Scientist: The target is a putative HAD superfamily Cof-like phosphohydrolase from Betaproteobacteria, possibly just one domain of it.

Target sequence: MSDLFALRREFIGRFDMPIPPEPRFAPENLAMWETMLSEEWQEFQQALADYKAQDPADTAQSTRLMAELTAEGVDVLNVLVGLLLSQGMPVEAMTRAIHEANLKKCVDGQVVRRADGKVLKPPGWQPADKEGVIRQAKSD

Starting minibinder: PRRLSRSELKEALKLQAYQMKAFLRSSPVSPDSIERLERSLRFAARLYLNRDSDEEVEAAVDRFLRIYRAVRKS

The predicted pose of the binder on its target:
């Protein structure tokens, strides 16, 4: 995802929405972002329902439904990131930390899966130090 | 300057509706300024819903922002 967070920061700054420089509880706009997230999620759910109900032989319809699903999905992502940025959260650093922890679920080039396909934790695996990410962003 | 996608224009209109509501709830604003804000946002939303060109919608979104900034400072 090339520059997703940078594009989001640019967009929010363009419309005078506050982005604290470090993590802090900022209740002043939280209700607004929460309401917007709920609305975008409902729109995404509708787009997903329509997508699942497609006639896959109708290529024009299928393409249109893919576009709507993807666009509504991006809308949810953008609003969720906006909410986190409104609280000064270090979304880039947290994404890297969680990704690196997830990559360590592979042991000797292999992963262990549940019957439903979920990747299981190997022995000794550690989750990302999420609190450490927050503490580092506050000291920056 | 970077053009806003149709998805970004939809979000901008939602953000601006919330900005206007929050501002009007928390600040004394003259009736003339309220009408300017409401009319400008309604116009931008109408262009978006009628599927007018994205450039025209963006121009209307930018006009609301300028009005909002001016009213907020007064």
């Amino acid at each position: 995802m090339s520059d997703l967070f940078a594009l989001r920061r640019e967009f929010i700054g363009r419309f005078d929405m506050p982005i604290p420089p470090e993590p802090r509880f900022a209740p002043e706009n939280l209700a607004m972002w929460e309401t917007m997230l709920s609305e975008e999620w409902q729109e995404f759910q509708q787009a997903l329902a329509d997508y699942k109900a497609q006639d896959p032989a109708d290529t024009a319809q299928s393409t249109r439904l893919m576009a709507e699903l993807t666009a509504e999905g991006v809308d949810v992502l953008n609003v969720l990131v906006g909410l986190l940025l409104s609280q000064g959260m270090p979304v880039e650093a947290m994404t890297r930390a969680i990704h690196e922890a997830n990559l360590k679920k592979c042991v000797d080039g292999q992963v262990v899966r549940r019957a439903d396909g979920k990747v299981l934790k190997p022995p000794g695996w550690q989750p990302a130090d999420k609190e450490g990410v927050i503490r580092q962003a506050k000291s920056d | 300057p970077r053009r806003l996608s149709r998805s970004e224009l939809k979000e901008a209109l939602k953000l601006q509706a919330y900005q206007m509501k929050a501002f009007l709830r928390s600040s004394p604003v003259s009736p003339d300024s309220i009408e300017r804000l409401e009319r400008s946002l309604r116009f931008a939303a109408r262009l978006y819903l009628n599927r007018d060109s994205d450039e025209e919608v963006e121009a209307a979104v930018d006009r609301f922002l300028r009005i909002y900034r001016a009213v907020r400072k007064s």

Where does the binder sit?

Colleague: On a mostly helical site, where the target's Phe11, Phe15, Met32 and Met36 lie between Arg8 and Arg14 and an acidic patch of Glu40, Glu43, Glu72 and Asp75. The binder uses its opening loop and first and third helices. Every structure and outcome here is computed, not measured.

Scientist: Can I order arginine 2 to leucine, leucine 4 to tryptophan and glutamine 16 to methionine without losing binding?

Colleague: No, predicted binding drops sharply. The binder's Arg2 gives up a salt bridge to the target's Glu10 and a backbone hydrogen bond to Arg14, leaving only packing on Leu7. Trp4 keeps leucine's partners and Met16 rests on the target's Phe15, so the lost polar contacts may be responsible.

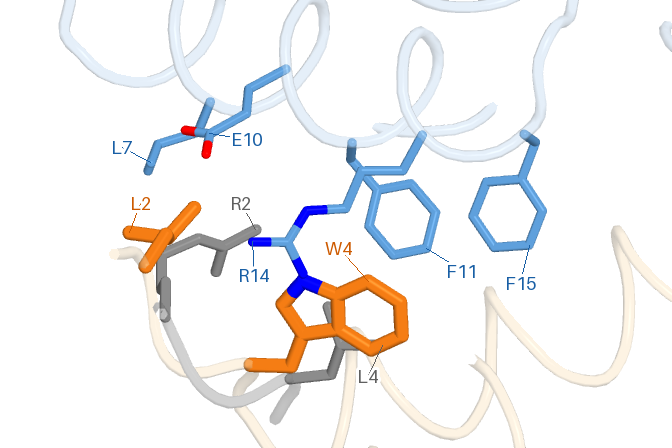
Arginine 2 to leucine and leucine 4 to tryptophan, with old side chains gray, new ones orange and the target's Glu10, Arg14 and Phe15 blue. In every panel, a dashed line is a polar contact in that particular model; the description keeps to bonds found in a majority of the models.

Scientist: Is the variant with glutamate 11 to aspartate, alanine 12 to glutamate and glutamate 58 to arginine predicted to bind more strongly?

Colleague: No, far more weakly, with no reliable pose. Plausibly the new Glu12 forces charge against the target's Phe15, while Arg58 repels the target's Arg14, which glutamate paired with.

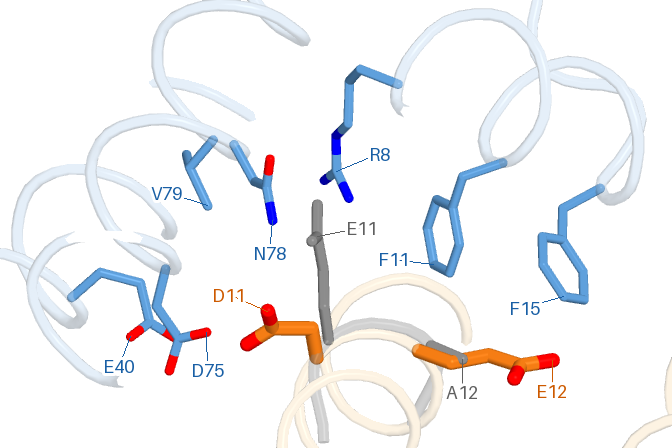
Glutamate 11 to aspartate and alanine 12 to glutamate, near the target's Arg8, Phe11 and Phe15.

Scientist: Does leucine 4 to isoleucine bind better or worse than the running best?

Colleague: Worse, by prediction. Leucine lies against the target's Phe11, Arg14 and Phe15, and isoleucine misses Phe11. Branching nearer the backbone may fit less well.

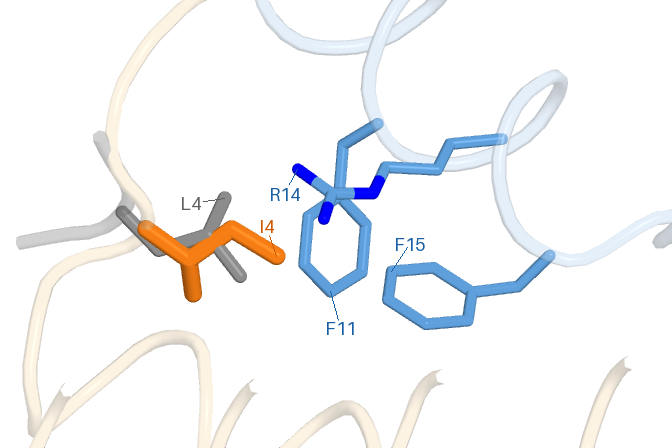
Leucine 4 to isoleucine, beside the target's Phe11, Arg14 and Phe15.

Scientist: Evaluate arginine 2 to lysine, glutamate 11 to serine and alanine 12 to glutamate.

Colleague: A much worse predicted binder, which cannot be placed confidently. The salt bridges from the binder's Arg2 and Glu11 are both at stake, and glutamate again replaces the alanine facing the target's Phe15.

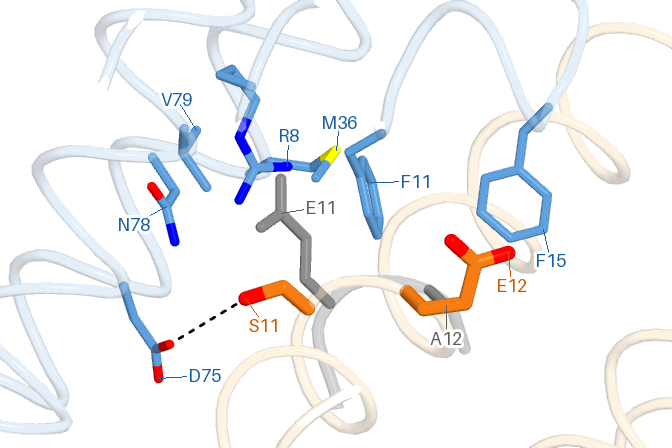
Glutamate 11 to serine and alanine 12 to glutamate, near the target's Arg8, Phe11 and Phe15.

Scientist: How do glutamate 11 to methionine, glutamate 58 to aspartate and valine 61 to tryptophan look?

Colleague: Very poor; modelled binding deteriorates and the pose is uncertain. Tryptophan may crowd the target's Phe15, where valine fits, and aspartate may fall short of its Arg14. Methionine cannot be judged separately.

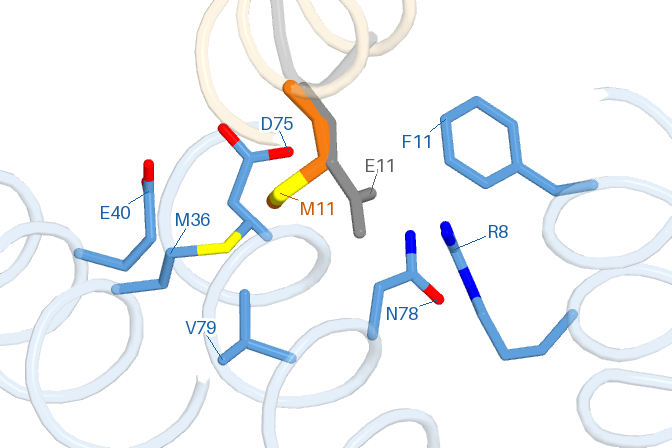
Glutamate 11 to methionine, near the target's Arg8, Phe11 and Met36.

Scientist: Is glutamate 11 to leucine likely to strengthen binding?

Colleague: Yes, it is predicted to, and becomes the running best. Glutamate paired with the target's Arg8 and touched Phe11; leucine packs on Phe11 and Met36, while the binder's Glu8 takes over the salt bridge. This largely nonpolar spot seems to prefer an uncharged occupant.

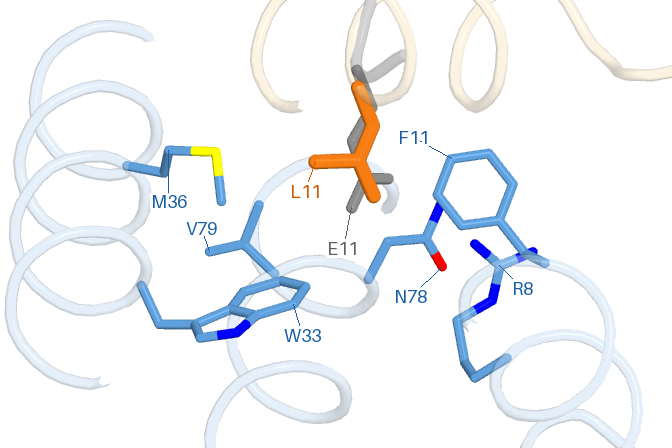
Glutamate 11 to leucine, among the target's Arg8, Phe11 and Met36.

Scientist: Can I safely order glutamate 8 to aspartate, leucine 15 to alanine and alanine 22 to lysine?

Colleague: Yes, predicted binding improves, and all three carry forward. Asp8 keeps the bridge to the target's Arg8. Ala15 trades the target's Phe11 and Trp33 for Met17, and Lys22 adds a hydrogen bond to its Glu28 backbone. The binder's Leu11 shifts from Phe11 toward Glu40 and Val79, suggesting the helix reseats, though no edit earns credit alone.

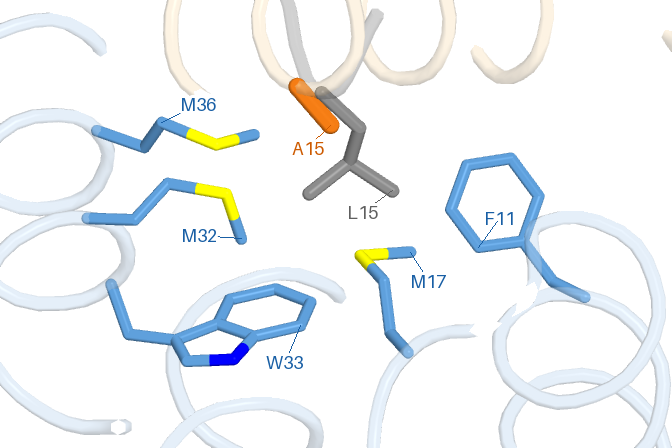
Leucine 15 to alanine, among the target's Met17, Met32 and Met36.

Scientist: Is aspartate 8 to glutamine predicted to bind more strongly?

Colleague: No, much more weakly. Glutamine still touches the target's Phe11 but loses the salt bridge to Arg8. As the only edit, it argues that this negative charge matters.

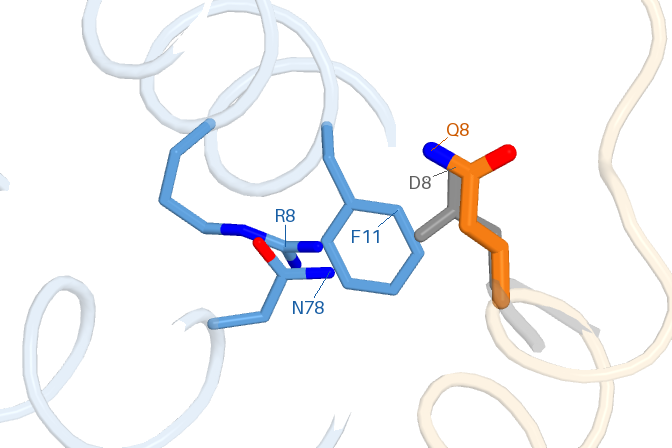
Aspartate 8 to glutamine, beside the target's Arg8 and Phe11.

Scientist: Better or worse with leucine 4 to isoleucine, arginine 69 to alanine and arginine 72 to leucine?

Colleague: Far worse in the prediction, without a dependable pose. Isoleucine already hurt on its own, and alanine cannot reproduce Arg69's bonds to the target's Asp16 and Arg14 backbone. The binder's Arg72 was only grazing Asp16.

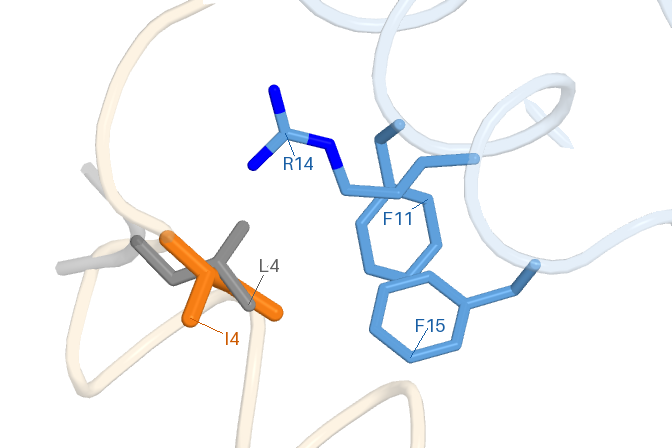
Leucine 4 to isoleucine, near the target's Phe11, Arg14 and Phe15.

Scientist: Evaluate glutamine 19 to methionine.

Colleague: A much worse binder, as modelled, with no settled placement. Glutamine only brushes the target's Met17 and Met32, so the contacts don't explain this.

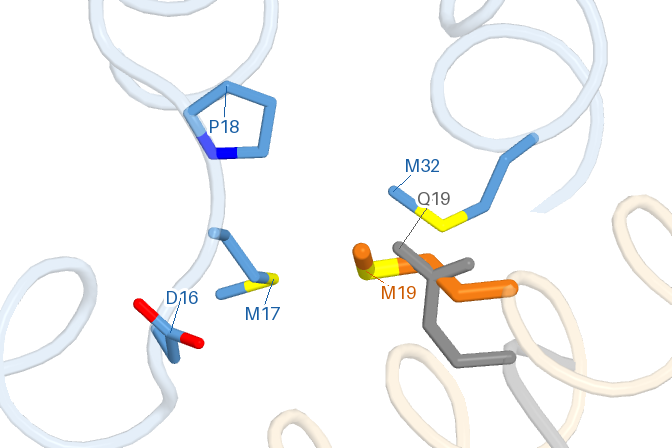
Glutamine 19 to methionine, near the target's Met17 and Met32.

Scientist: How do alanine 12 to methionine, tyrosine 18 to threonine and leucine 65 to glutamine look?

Colleague: Very poor; predicted binding falls and the pose is unresolved. Methionine may overfill the space by the target's Phe11 and Phe15, threonine lacks the ring that covers its Ala31 and Met32, and glutamine brings polarity to Phe15.

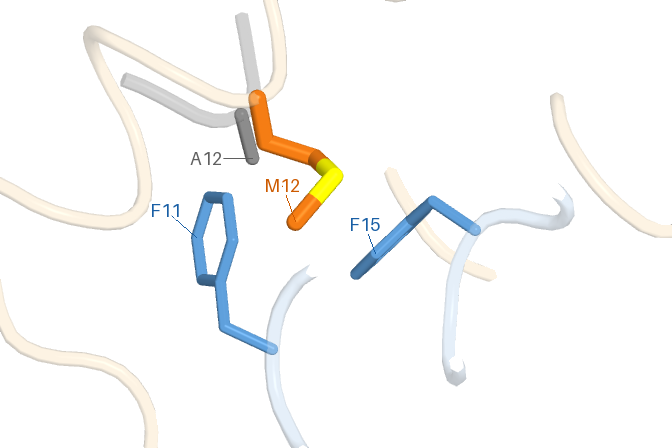
Alanine 12 to methionine, by the target's Phe11 and Phe15.

Scientist: Are serine 7 to asparagine, leucine 65 to phenylalanine and arginine 72 to valine likely to help?

Colleague: No, they are expected to weaken binding. Asn7 swaps serine's hydrogen bond to the target's Asp75 for one to the Ala71 backbone, and Val72 makes no lasting contact. Phe65 spreads from the target's Phe15 onto Asp16, perhaps disturbing the binder's Arg69, which loses its hydrogen bond to the target's Arg14 backbone.

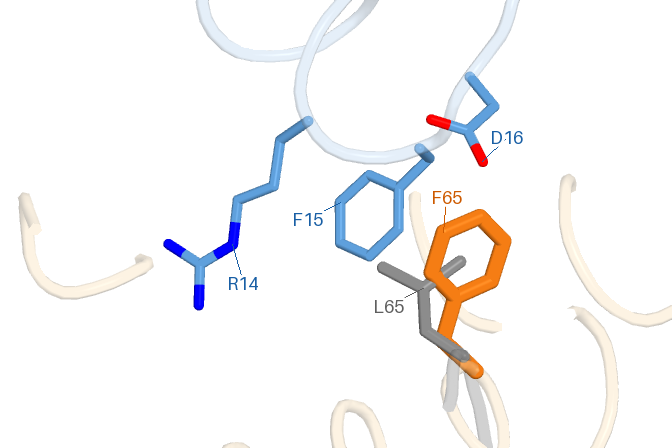
Leucine 65 to phenylalanine, beside the target's Arg14, Phe15 and Asp16.

Scientist: Can I order serine 7 to glycine, lysine 14 to arginine and leucine 65 to methionine without losing binding?

Colleague: Yes, predicted binding holds about steady, and the running best stands. Arginine keeps lysine's bridges to the target's Glu39, Glu40 and Glu43, and methionine still covers Phe15. Glycine drops the hydrogen bond to Asp75, which may be dispensable.

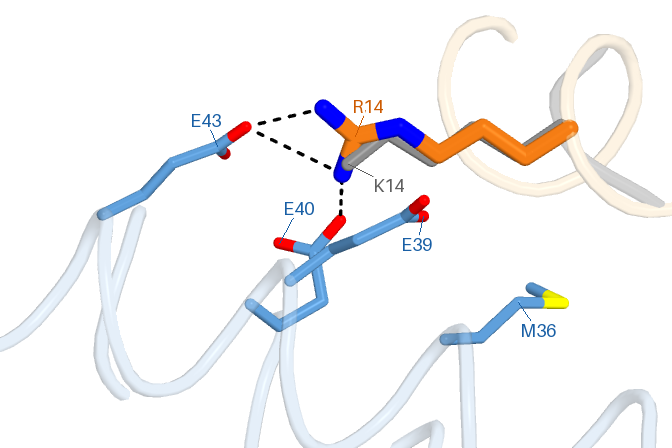
Lysine 14 to arginine, facing the target's Glu39, Glu40 and Glu43.

Scientist: Is the variant with proline 1 to serine, proline 31 to glutamate and tyrosine 68 to phenylalanine predicted to bind more strongly?

Colleague: Yes, and it becomes the running best. Position 1 only skims the target's Arg14 before and after, and the others make no steady contact. The binder's Gln16 gains packing and a hydrogen bond to the backbone of the target's Phe15, so the effect may be indirect.

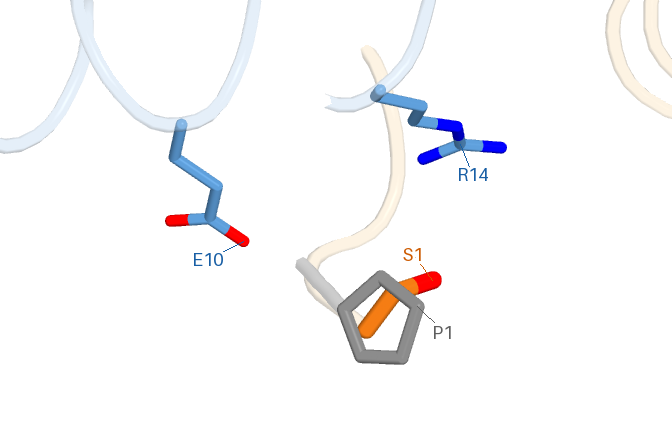
Proline 1 to serine, near the target's Glu10 and Arg14.

Scientist: Better or worse with leucine 4 to serine, aspartate 62 to asparagine and arginine 69 to asparagine?

Colleague: Far worse, as computed. Ser4 hydrogen-bonds to the target's Arg14 but abandons leucine's packing. Asn62 loses the salt bridge to Arg14, and Asn69 keeps only a hydrogen bond to the target's Asp16. Neutral groups seem poor substitutes for these charge pairs.

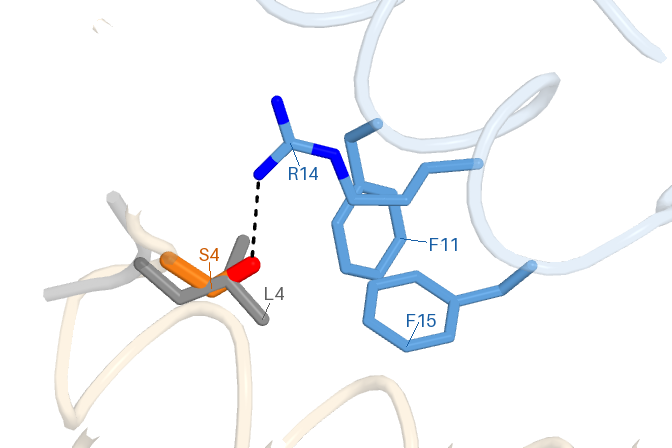
Leucine 4 to serine, beside the target's Arg14 and Phe15.

Scientist: Evaluate lysine 14 to tryptophan, tyrosine 18 to methionine and arginine 69 to glutamate.

Colleague: A much worse predicted binder, lacking a trustworthy pose. Tryptophan cannot form lysine's bridges to the target's glutamates, methionine removes the ring over its Met32, and Glu69 probably repels its Asp16.

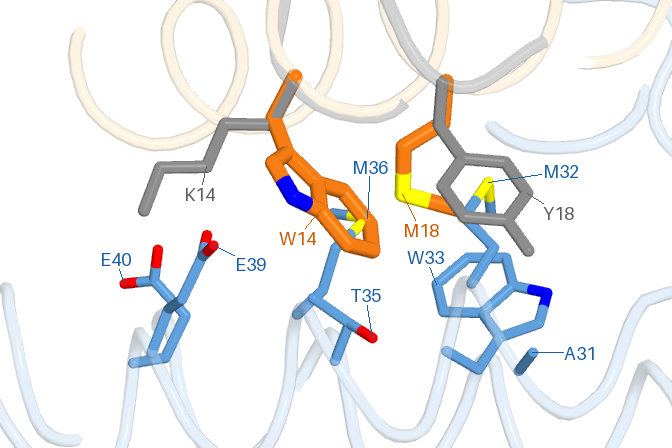
Lysine 14 to tryptophan and tyrosine 18 to methionine, overlaid on the earlier pose near the target's Met32, Met36 and Glu40.

Scientist: How do arginine 2 to isoleucine, leucine 4 to tyrosine and valine 61 to isoleucine look?

Colleague: Very poor; modelled binding drops steeply. Tyr4 adds contact with the target's Phe11 and Ile61 stays on Phe15, but Ile2 forfeits arginine's bonds to Glu10 and Arg14. The binder's Lys10 also loses the target's Glu72 and Asp75, so extra packing apparently doesn't compensate.

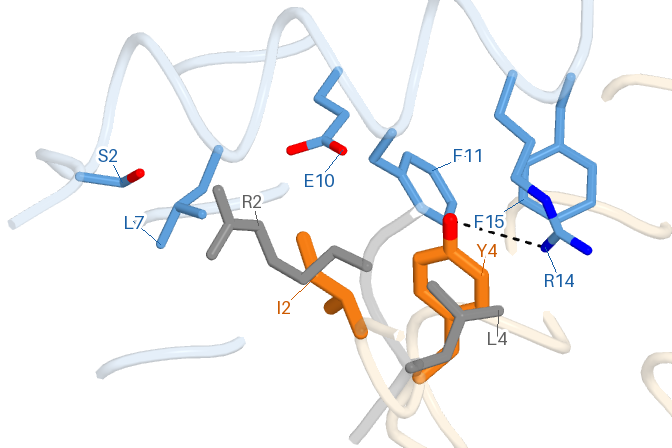
Arginine 2 to isoleucine and leucine 4 to tyrosine, near the target's Glu10, Phe11 and Arg14.

Scientist: Are leucine 11 to valine, tyrosine 18 to valine and aspartate 62 to glutamate likely to strengthen binding?

Colleague: No, predicted binding weakens. Glu62 keeps the bridge to the target's Arg14, but Val11 leaves Glu40 and Val79 for Phe11, Met17 and Trp33, and Val18 loses Ala31 and Met32. The shorter side chains may let the helix slip.

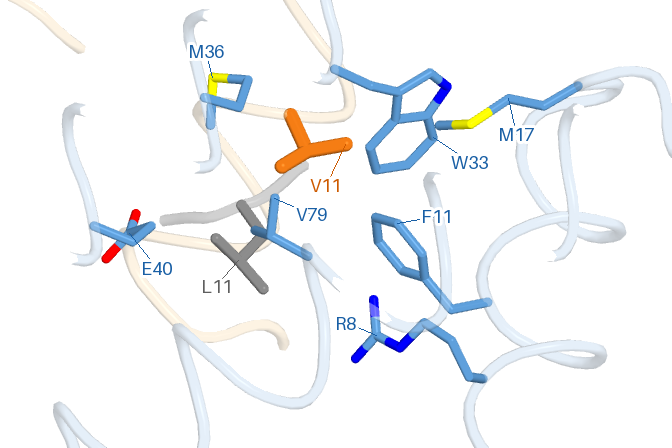
Leucine 11 to valine, among the target's Phe11, Trp33, Met36 and Val79.

Scientist: Can I safely order aspartate 8 to lysine, leucine 11 to histidine and lysine 14 to glutamine?

Colleague: No, expect a large loss of binding. Lys8 replaces the bridge to the target's Arg8 with a like charge, and Gln14 trades its salt bridges for a hydrogen bond to Glu39. His11 bonds to the target's Glu40, evidently without making up the difference.

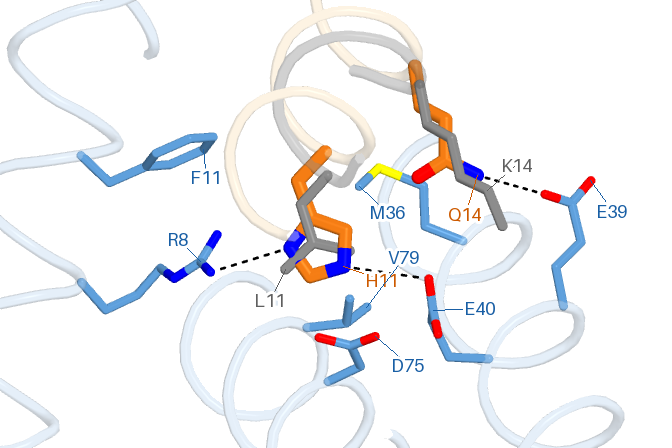
Leucine 11 to histidine and lysine 14 to glutamine, near the target's Met36, Glu39 and Glu40.

Scientist: Which design is best overall?

Colleague: The one from the proline 1 to serine step, which also carries Asp8, Leu11, Ala15, Lys22, Glu31 and Phe68. It has a confident modelled interface and is predicted to bind far better than the start.

Final sequence: SRRLSRSDLKLALKAQAYQMKKFLRSSPVSEDSIERLERSLRFAARLYLNRDSDEEVEAAVDRFLRIFRAVRKS

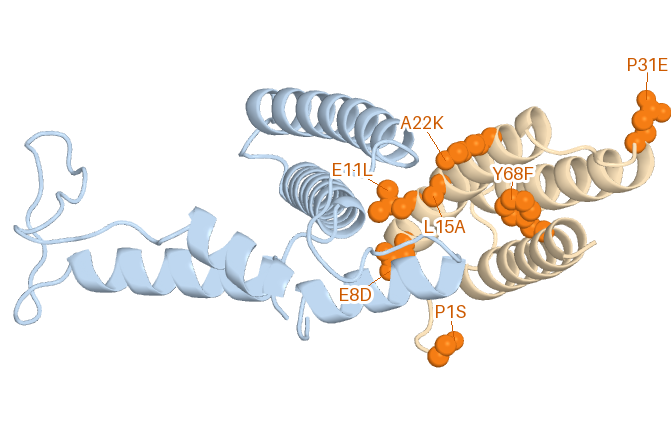
The final complex, with the target pale blue, the binder pale orange and side chains that differ from the start as orange spheres.

Scientist: So what does this target want?

Colleague: The predictions favor well-fitted nonpolar packing ringed by complementary charges. Single edits support leucine at binder positions 4 and 11, an acid at 8 for the target's Arg8, and glutamine over methionine at 19.

Combined edits suggest the rest. On the binder, keep alanine at 12 and 15, tyrosine at 18, and moderate nonpolar side chains at 61 and 65 against the target's Phe15. Use arginine at 2 and 69 for the target's Glu10 and Asp16, positive charges at 10 and 14 for its acidic patch, and acids at 58 and 62 for its Arg14. Avoid neutralizing or reversing those charges, or crowding Phe15 with bulky or charged groups.